A binder for this site on dihydrodipicolinate reductase from Pseudotabrizicola algicola faces mixed chemistry: strands offer both greasy and polar side chains, while a neighboring loop sets positive and negative charges side by side. The binder here is a nanobody, and each chain is numbered sequentially. All structures and changes in binding are computed, not measured.

Target: MIESGESPYFSGTDPDLADAFHDFSKESMMRITWLFVCGFILCLSQPALSQSTKAMTAEQMAAMTSNGVTLTLGGPGMGYKGSLELTKDGKGKGSAVTDAGQKISISGTWRLNGNMFCRTWRDLDGGKEVCETWHPISSRSVEVYNGKSKLGVNSW

Starting nanobody: QVQLQESGGGLVQPGGSLRLSCAASGLDASFRIFSWYRQAPGKERELVATTGTRSTSAQYADSVKGRFTISRDNAKNTVSLQMNSLKPEDTAVYYCNLLRFYFYSLKYYWGQGTQVTVSS

Modelled complex:
Amino acid sequence: MIESGESPYFSGTDPDLADAFHDFSKESMMRITWLFVCGFILCLSQPALSQSTKAMTAEQMAAMTSNGVTLTLGGPGMGYKGSLELTKDGKGKGSAVTDAGQKISISGTWRLNGNMFCRTWRDLDGGKEVCETWHPISSRSVEVYNGKSKLGVNSW
Amino acid sequence: QVQLQESGGGLVQPGGSLRLSCAASGLDASFRIFSWYRQAPGKERELVATTGTRSTSAQYADSVKGRFTISRDNAKNTVSLQMNSLKPEDTAVYYCNLLRFYFYSLKYYWGQGTQVTVSS
């Protein structure tokens, strides 16, 4: 038993979903139902294949970061949300808040090492530098790797 | 493997004090946010106090502000909750919580809980 049953997101096979459209005269569930119907139709018409592209080249990384960039942190289903500003002087500063209200402050430095984004966030990873390769998955998002290990997704 | 062990709960009269302690083991140098949650009978679990990151000050639920103080000893990997001026409505199971934030993900760890009862 990992948690009590009030997760903010549904974890798959919930048998009450089969009965839901008889009981869903409630106003808040109508919004959820509409979103599912629209998303479901669009998903069925597309092959959903998660593909890792090539890592950004050193030139692509430099072009993206040369004037600074603000990254979106977290989002739906991740349990936190916030932002991180990377400035061209090699500094980073940001903040996030968890769904429970815990505040996270991020500050430190970053640099490019070839095609790798290397960052040192004061309060993360024991203060050690972590180097990442960024692999585009859309015009404004990348999958993030350290070697073969997928770390997550950045977006902006 | 991360383990959290709470201690210091018990029965106390209104107006009294208790100090809860939580020892964490199995941690590496990853960043850690310690929190205390509580769950009273018939109520949802609620955040009581949290350390936040190093560059943020501790935060408290409005119902305990000024009476409770969270503190941490990073060398010993412990967090404490000093609870003063206790009221019957503070009666609950108190849970130590550890949040590890790895920039791209969260991981929560929970203790087993310790009972605090404020009654005459």

What does Phe31Ile/Tyr108Arg do to the starting design? Phe31 in CDR1 rests on the target's Asp123 and Leu124, and Tyr108 in CDR3 hydrogen-bonds to its Gln102. The pair ranks lower. Both replacements keep those contacts, but the binder's Thr53 leaves target Ile104, so the cost may be indirect.

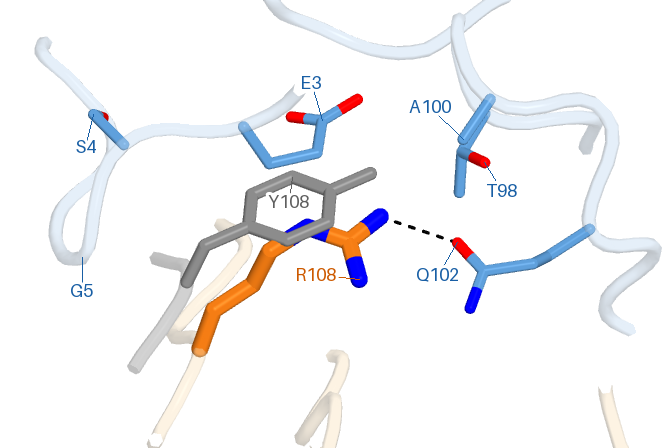
Tyr108Arg near target Thr98, Ala100 and Gln102, with the old side chain gray, the new orange and the target blue. Here and below, any dashes link polar atoms that lie close in one sampled model; the description keeps to bonds found in a majority of the models.

How does Ile33Leu fare, where CDR1 grazes the target's Gln102, Lys103 and Ile104? It is expected to reduce affinity sharply. No reliable pose emerges, which such light contacts do not explain.

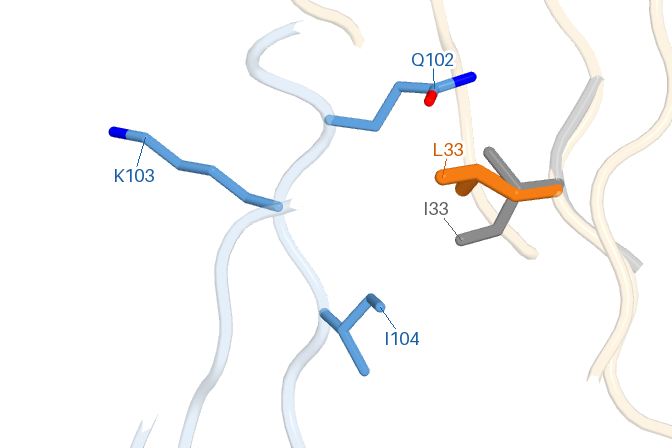
Ile33Leu overlaid on the earlier pose, by target Gln102, Lys103 and Ile104.

What about Ala29Met/Tyr104His? Ala29 in CDR1 pairs backbones with target Gly126. Tyr104 in CDR3 hydrogen-bonds to target Glu132 and Asn154 and lies against Val144 and the Leu151–Asn154 stretch. This round is computed to be very unfavorable. The binder shifts, Met29 finds no stable partner, and His104 keeps Asn154 but loses Glu132, perhaps for lack of reach.

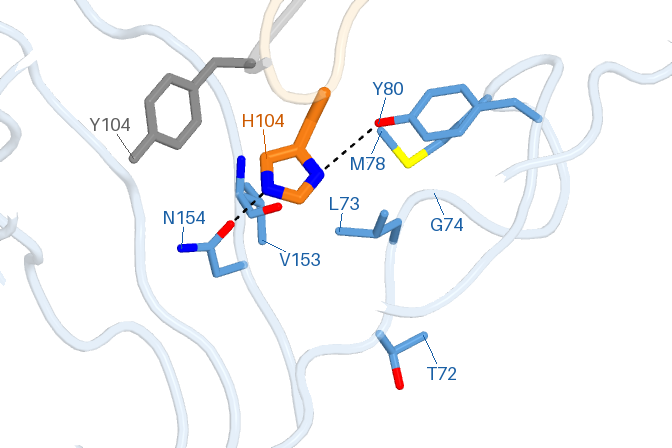
Tyr104His in the new pose, near target Tyr80, Val153 and Asn154.

How does Gly52Leu/Tyr104Leu compare? Gly52 in CDR2 just brushes target Lys103, while Tyr104 holds the network described above. The variant ranks far lower, without a credible pose. Leucine cannot make tyrosine's side-chain hydrogen bonds, though either mutation could be responsible.

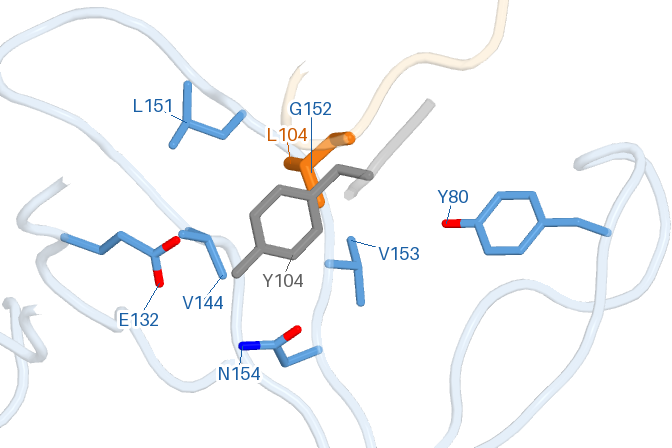
Tyr104Leu overlaid on the earlier pose, by target Glu132, Val144 and Asn154.

What follows from Arg54Tyr/Leu106Val? The backbone of Arg54 in CDR2 bonds to target Asp123, and Leu106 in CDR3 covers target Gly79, Tyr80 and Thr98. Predicted affinity falls steeply, and placement becomes uncertain. Valine may be too short, but its effect is not isolated.

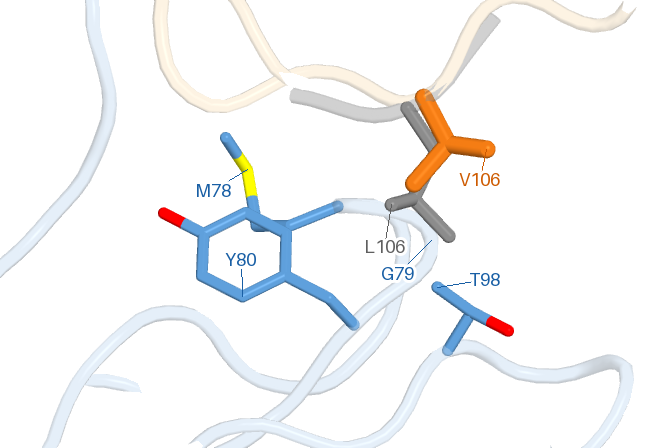
Leu106Val near target Gly79, Tyr80 and Thr98.

What happens with Ile33Val/Thr50Pro? Ile33 skims the target's Gln102–Ile104 strand, and Thr50 in CDR2 grazes its Gln102. The pair is computed to be strongly unfavorable and yields no dependable pose. Proline, lacking a backbone NH, might disturb the nanobody's own strand.

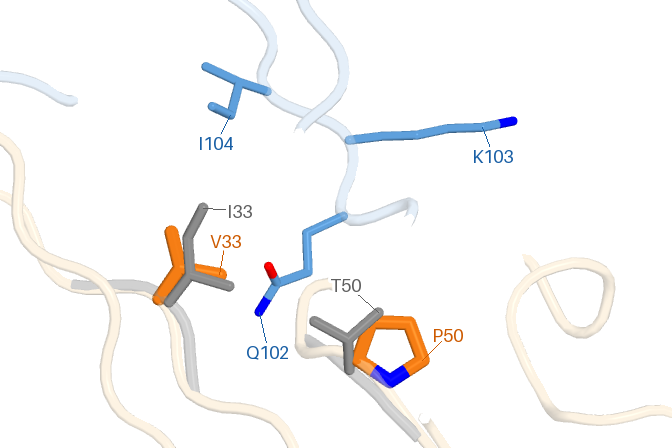
Ile33Val/Thr50Pro overlaid on the earlier pose, by target Gln102, Lys103 and Ile104.

What does Tyr108Trp do to a position that hydrogen-bonds with target Gln102? A large reduction in affinity is expected. The binder has no convincing placement, possibly because the bulkier ring lacks tyrosine's hydroxyl.

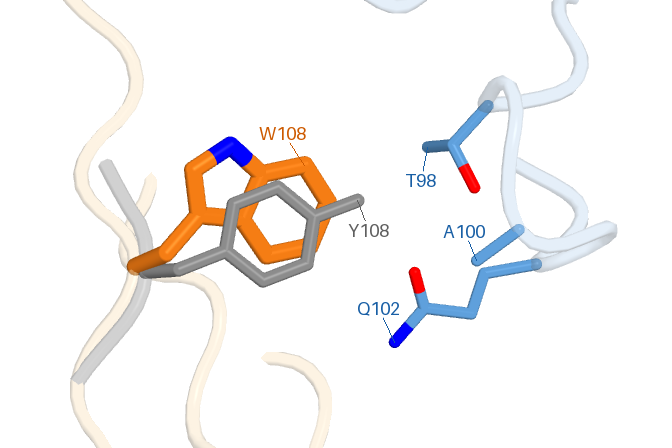
Tyr108Trp overlaid on the earlier pose, by target Thr98, Ala100 and Gln102.

How does CDR2 respond to Arg54Ser/Thr56Asp? Arg54 bonds to target Asp123 through its backbone, and Thr56 lightly touches target Lys103 and Ser105. The pair ranks higher and becomes the best design so far. Ser54 hydrogen-bonds to target Arg122, and Asp56 to target Ser105. Less positive charge near Arg122 and Lys103 plausibly helps.

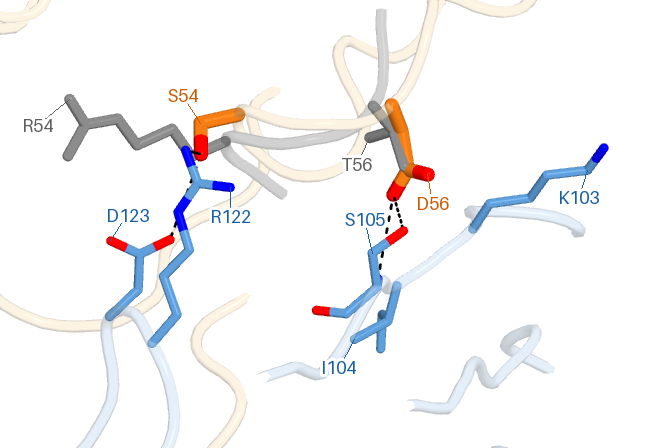
Arg54Ser/Thr56Asp near target Ser105, Arg122 and Asp123.

On this new background, what does Tyr104Trp make of tyrosine's place beside target Glu132, Val144 and Asn154? It ranks much lower. The pose moves, and tryptophan keeps a bond to Glu132 but loses Asn154, settling against target Leu73, Ile106 and Trp121. The larger ring probably fits the original niche poorly.

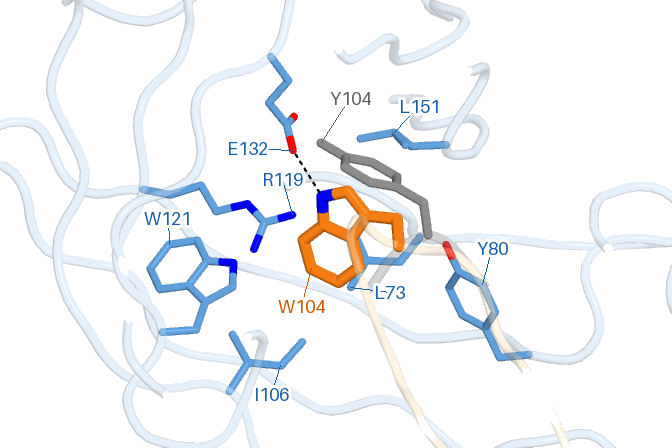
Tyr104Trp among target Leu73, Trp121, Glu132 and Leu151.

What about Gly52Gln, at a position now without a lasting target contact? It is expected to enhance affinity and is carried forward. Glutamine lies on target Ile104 and hydrogen-bonds to Asp123 and the Ser105 backbone, apparently bridging strand and loop. The framework's Tyr37 and Leu47 also gain contact with target Gln102.

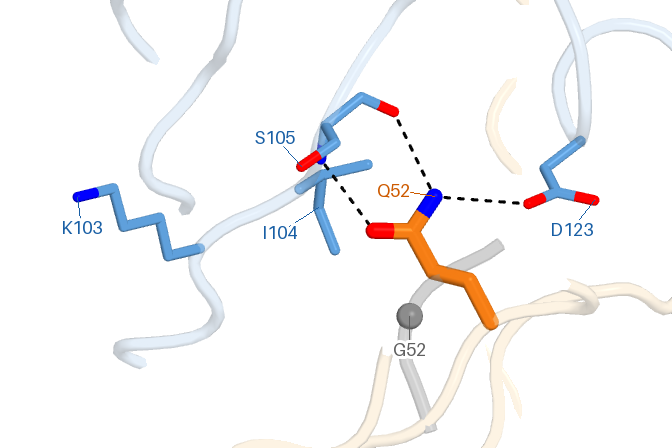
Gly52Gln in the new pose, by target Ile104, Ser105 and Asp123.

How does Leu99Thr/Tyr102Ile play out in CDR3? Leu99 leans on target Ile104, and Tyr102 on target Pro8 and Asp125. The ranking is essentially unchanged, so neither mutation is kept. In a shifted pose, Thr99 bonds to target Gln102 while the binder's Asn97 lets go of it, and Ile102 retains Asp125. Gains and losses may cancel.

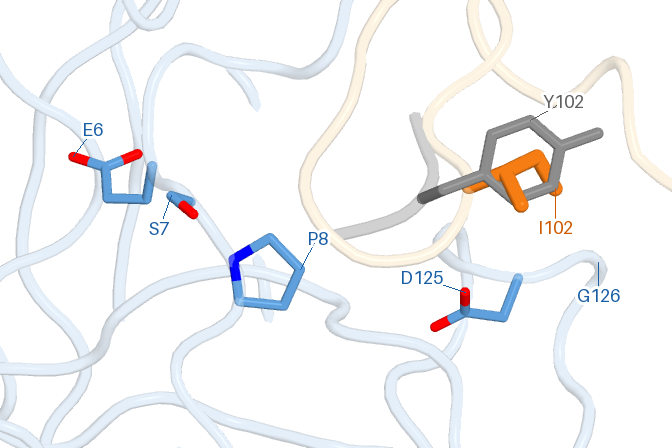
Tyr102Ile near target Pro8 and Asp125.

What comes of Phe31Ile/Ser57Asp/Phe103Asn? Phe31 and CDR2's Ser57 have no steady partners at this stage. Phe103 in CDR3 nestles among target Leu73, Leu84, Arg119, Trp121 and Leu124, its backbone bonded to Tyr80. The combination is computed to be favorable and becomes the best design so far. Ile31 stays free, Asp57 forms a salt bridge with target Arg122 despite nearby Asp123, and Asn103 touches target Leu151 and bonds through its backbone to Asp125. The salt bridge may contribute, but no mutation is tested alone.

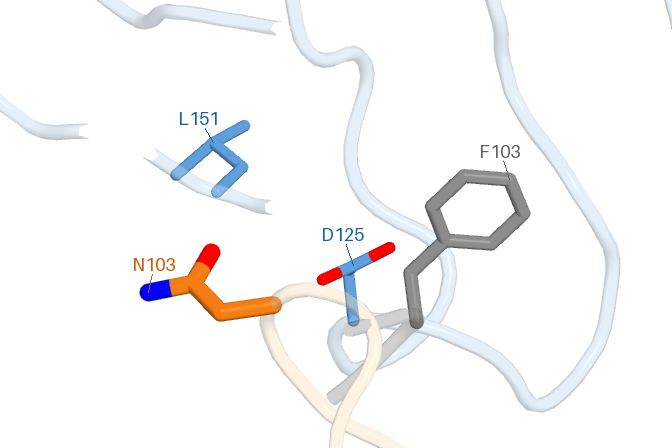
Phe103Asn in the new pose, by target Asp125 and Leu151.

Where does Leu99Phe/Tyr108Arg lead? Leu99 now grazes target Thr98, Gln102 and Ile104, while Tyr108 bonds to Thr98 and rests on Ala100. It ranks far below the best design so far. Phe99 presses on Thr98 and Gln102, Arg108 hardly reaches Ala100, and the shifted binder's Arg32 loses target Gly126. Crowding or the missing tyrosine could be to blame.

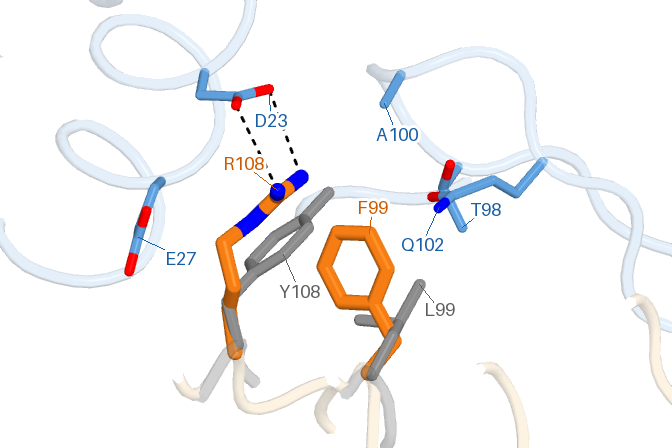
Leu99Phe/Tyr108Arg in the new pose, by target Thr98, Ala100 and Gln102.

What is the effect of Ser30Asp/Thr53Val/Leu99Val? Ser30 in CDR1 brushes target Gly126, Thr53 in CDR2 grips target Asp123 with backbone and side-chain hydrogen bonds, and Leu99 makes only glancing contacts. The set is expected to reduce affinity. Asp30 and Val99 remain marginal, and Val53 scarcely meets Asp123, suggesting that the lost hydroxyl matters.

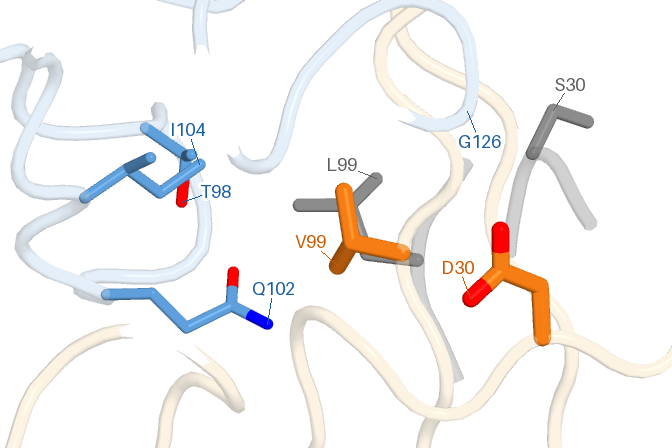
Ser30Asp and Leu99Val near target Gln102, Ile104 and Gly126.

How is Ala29Val/Tyr104Gly judged? Ala29 now just touches target Gly126, and Tyr104 has added a backbone bond to target Tyr80 to its Glu132 and Asn154 bonds. The result is computed to be highly unfavorable. The pose changes, Val29 has no firm contact, and Gly104 keeps only the backbone bond, probably leaving the ring's niche unfilled.

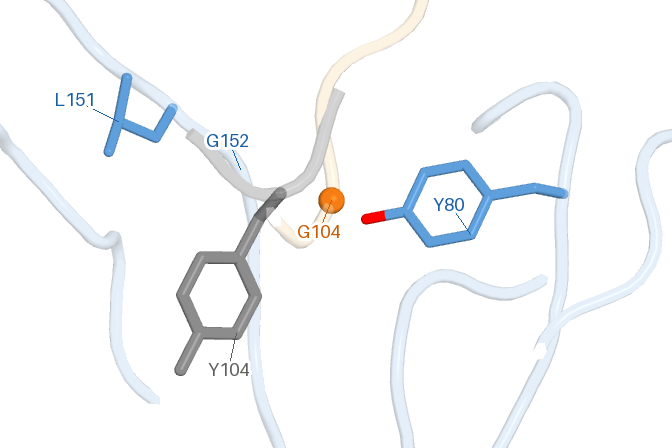
Tyr104Gly in the new pose, by target Tyr80, Leu151 and Gly152.

What does Tyr104Ile do alone, replacing the ring that spans target Val144, Leu151, Glu132 and Asn154? Expected affinity drops greatly, and no trustworthy pose is found. Hydrophobic bulk alone seems insufficient here.

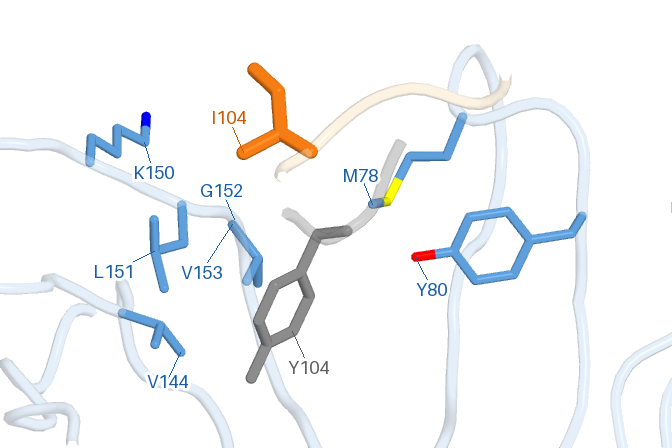
Tyr104Ile overlaid on the earlier pose, by target Tyr80, Val144 and Leu151.

How does Thr53Arg fare in place of threonine's hydrogen bonds to target Asp123? It ranks lower. Arginine makes a salt bridge with Asp123 but also approaches target Arg122, and in the altered pose the binder's Arg32 loses contacts with this loop. Repulsion and displacement may outweigh the new ion pair.

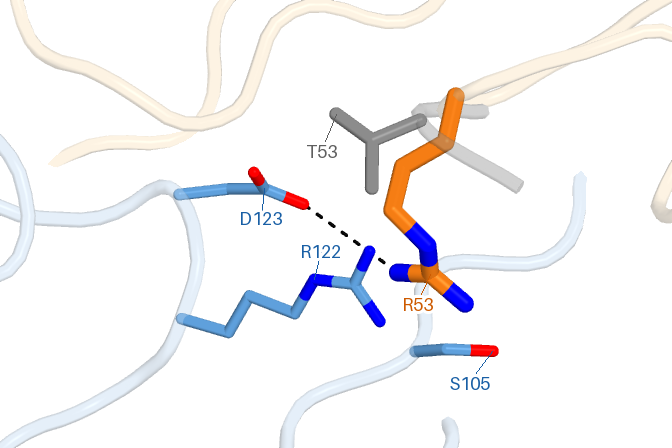
Thr53Arg in the new pose, by target Arg122 and Asp123.

The best design overall carries Phe31Ile/Gly52Gln/Arg54Ser/Thr56Asp/Ser57Asp/Phe103Asn. It ranks far above the start, and its interface is predicted with confidence.

Final nanobody: QVQLQESGGGLVQPGGSLRLSCAASGLDASIRIFSWYRQAPGKERELVATTQTSSDDAQYADSVKGRFTISRDNAKNTVSLQMNSLKPEDTAVYYCNLLRFYNYSLKYYWGQGTQVTVSS

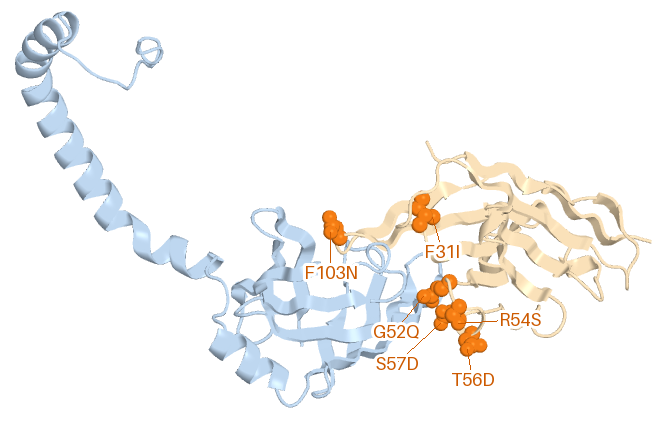
The final complex, with the target pale blue, the binder pale orange and mutated side chains as orange spheres.

The predictions favor tyrosine at binder position 104, with its ring against target Val144 and Leu151 and hydrogen bonds to Glu132 and Asn154. Every variant replacing it ranks far lower. The binder's Phe101 and Leu106 supply hydrophobic packing around target Tyr80, while its Ser35, Tyr37 and Asn97 hydrogen-bond to target Gln102. Ile33 and Tyr108 are also best retained, as even similar side chains fare poorly.

Toward the target's Arg122–Asp123 loop, the predictions favor a polar CDR2: glutamine at 52, threonine at 53 and, though tested only in combinations, serine at 54 and aspartate at 56 and 57. The binder's Arg32 already pairs with target Asp123. They argue against adding positive charge beside target Arg122, and against trading the hydrogen-bonding side chains at binder positions 53, 104 and 108 for bulkier or purely hydrophobic ones.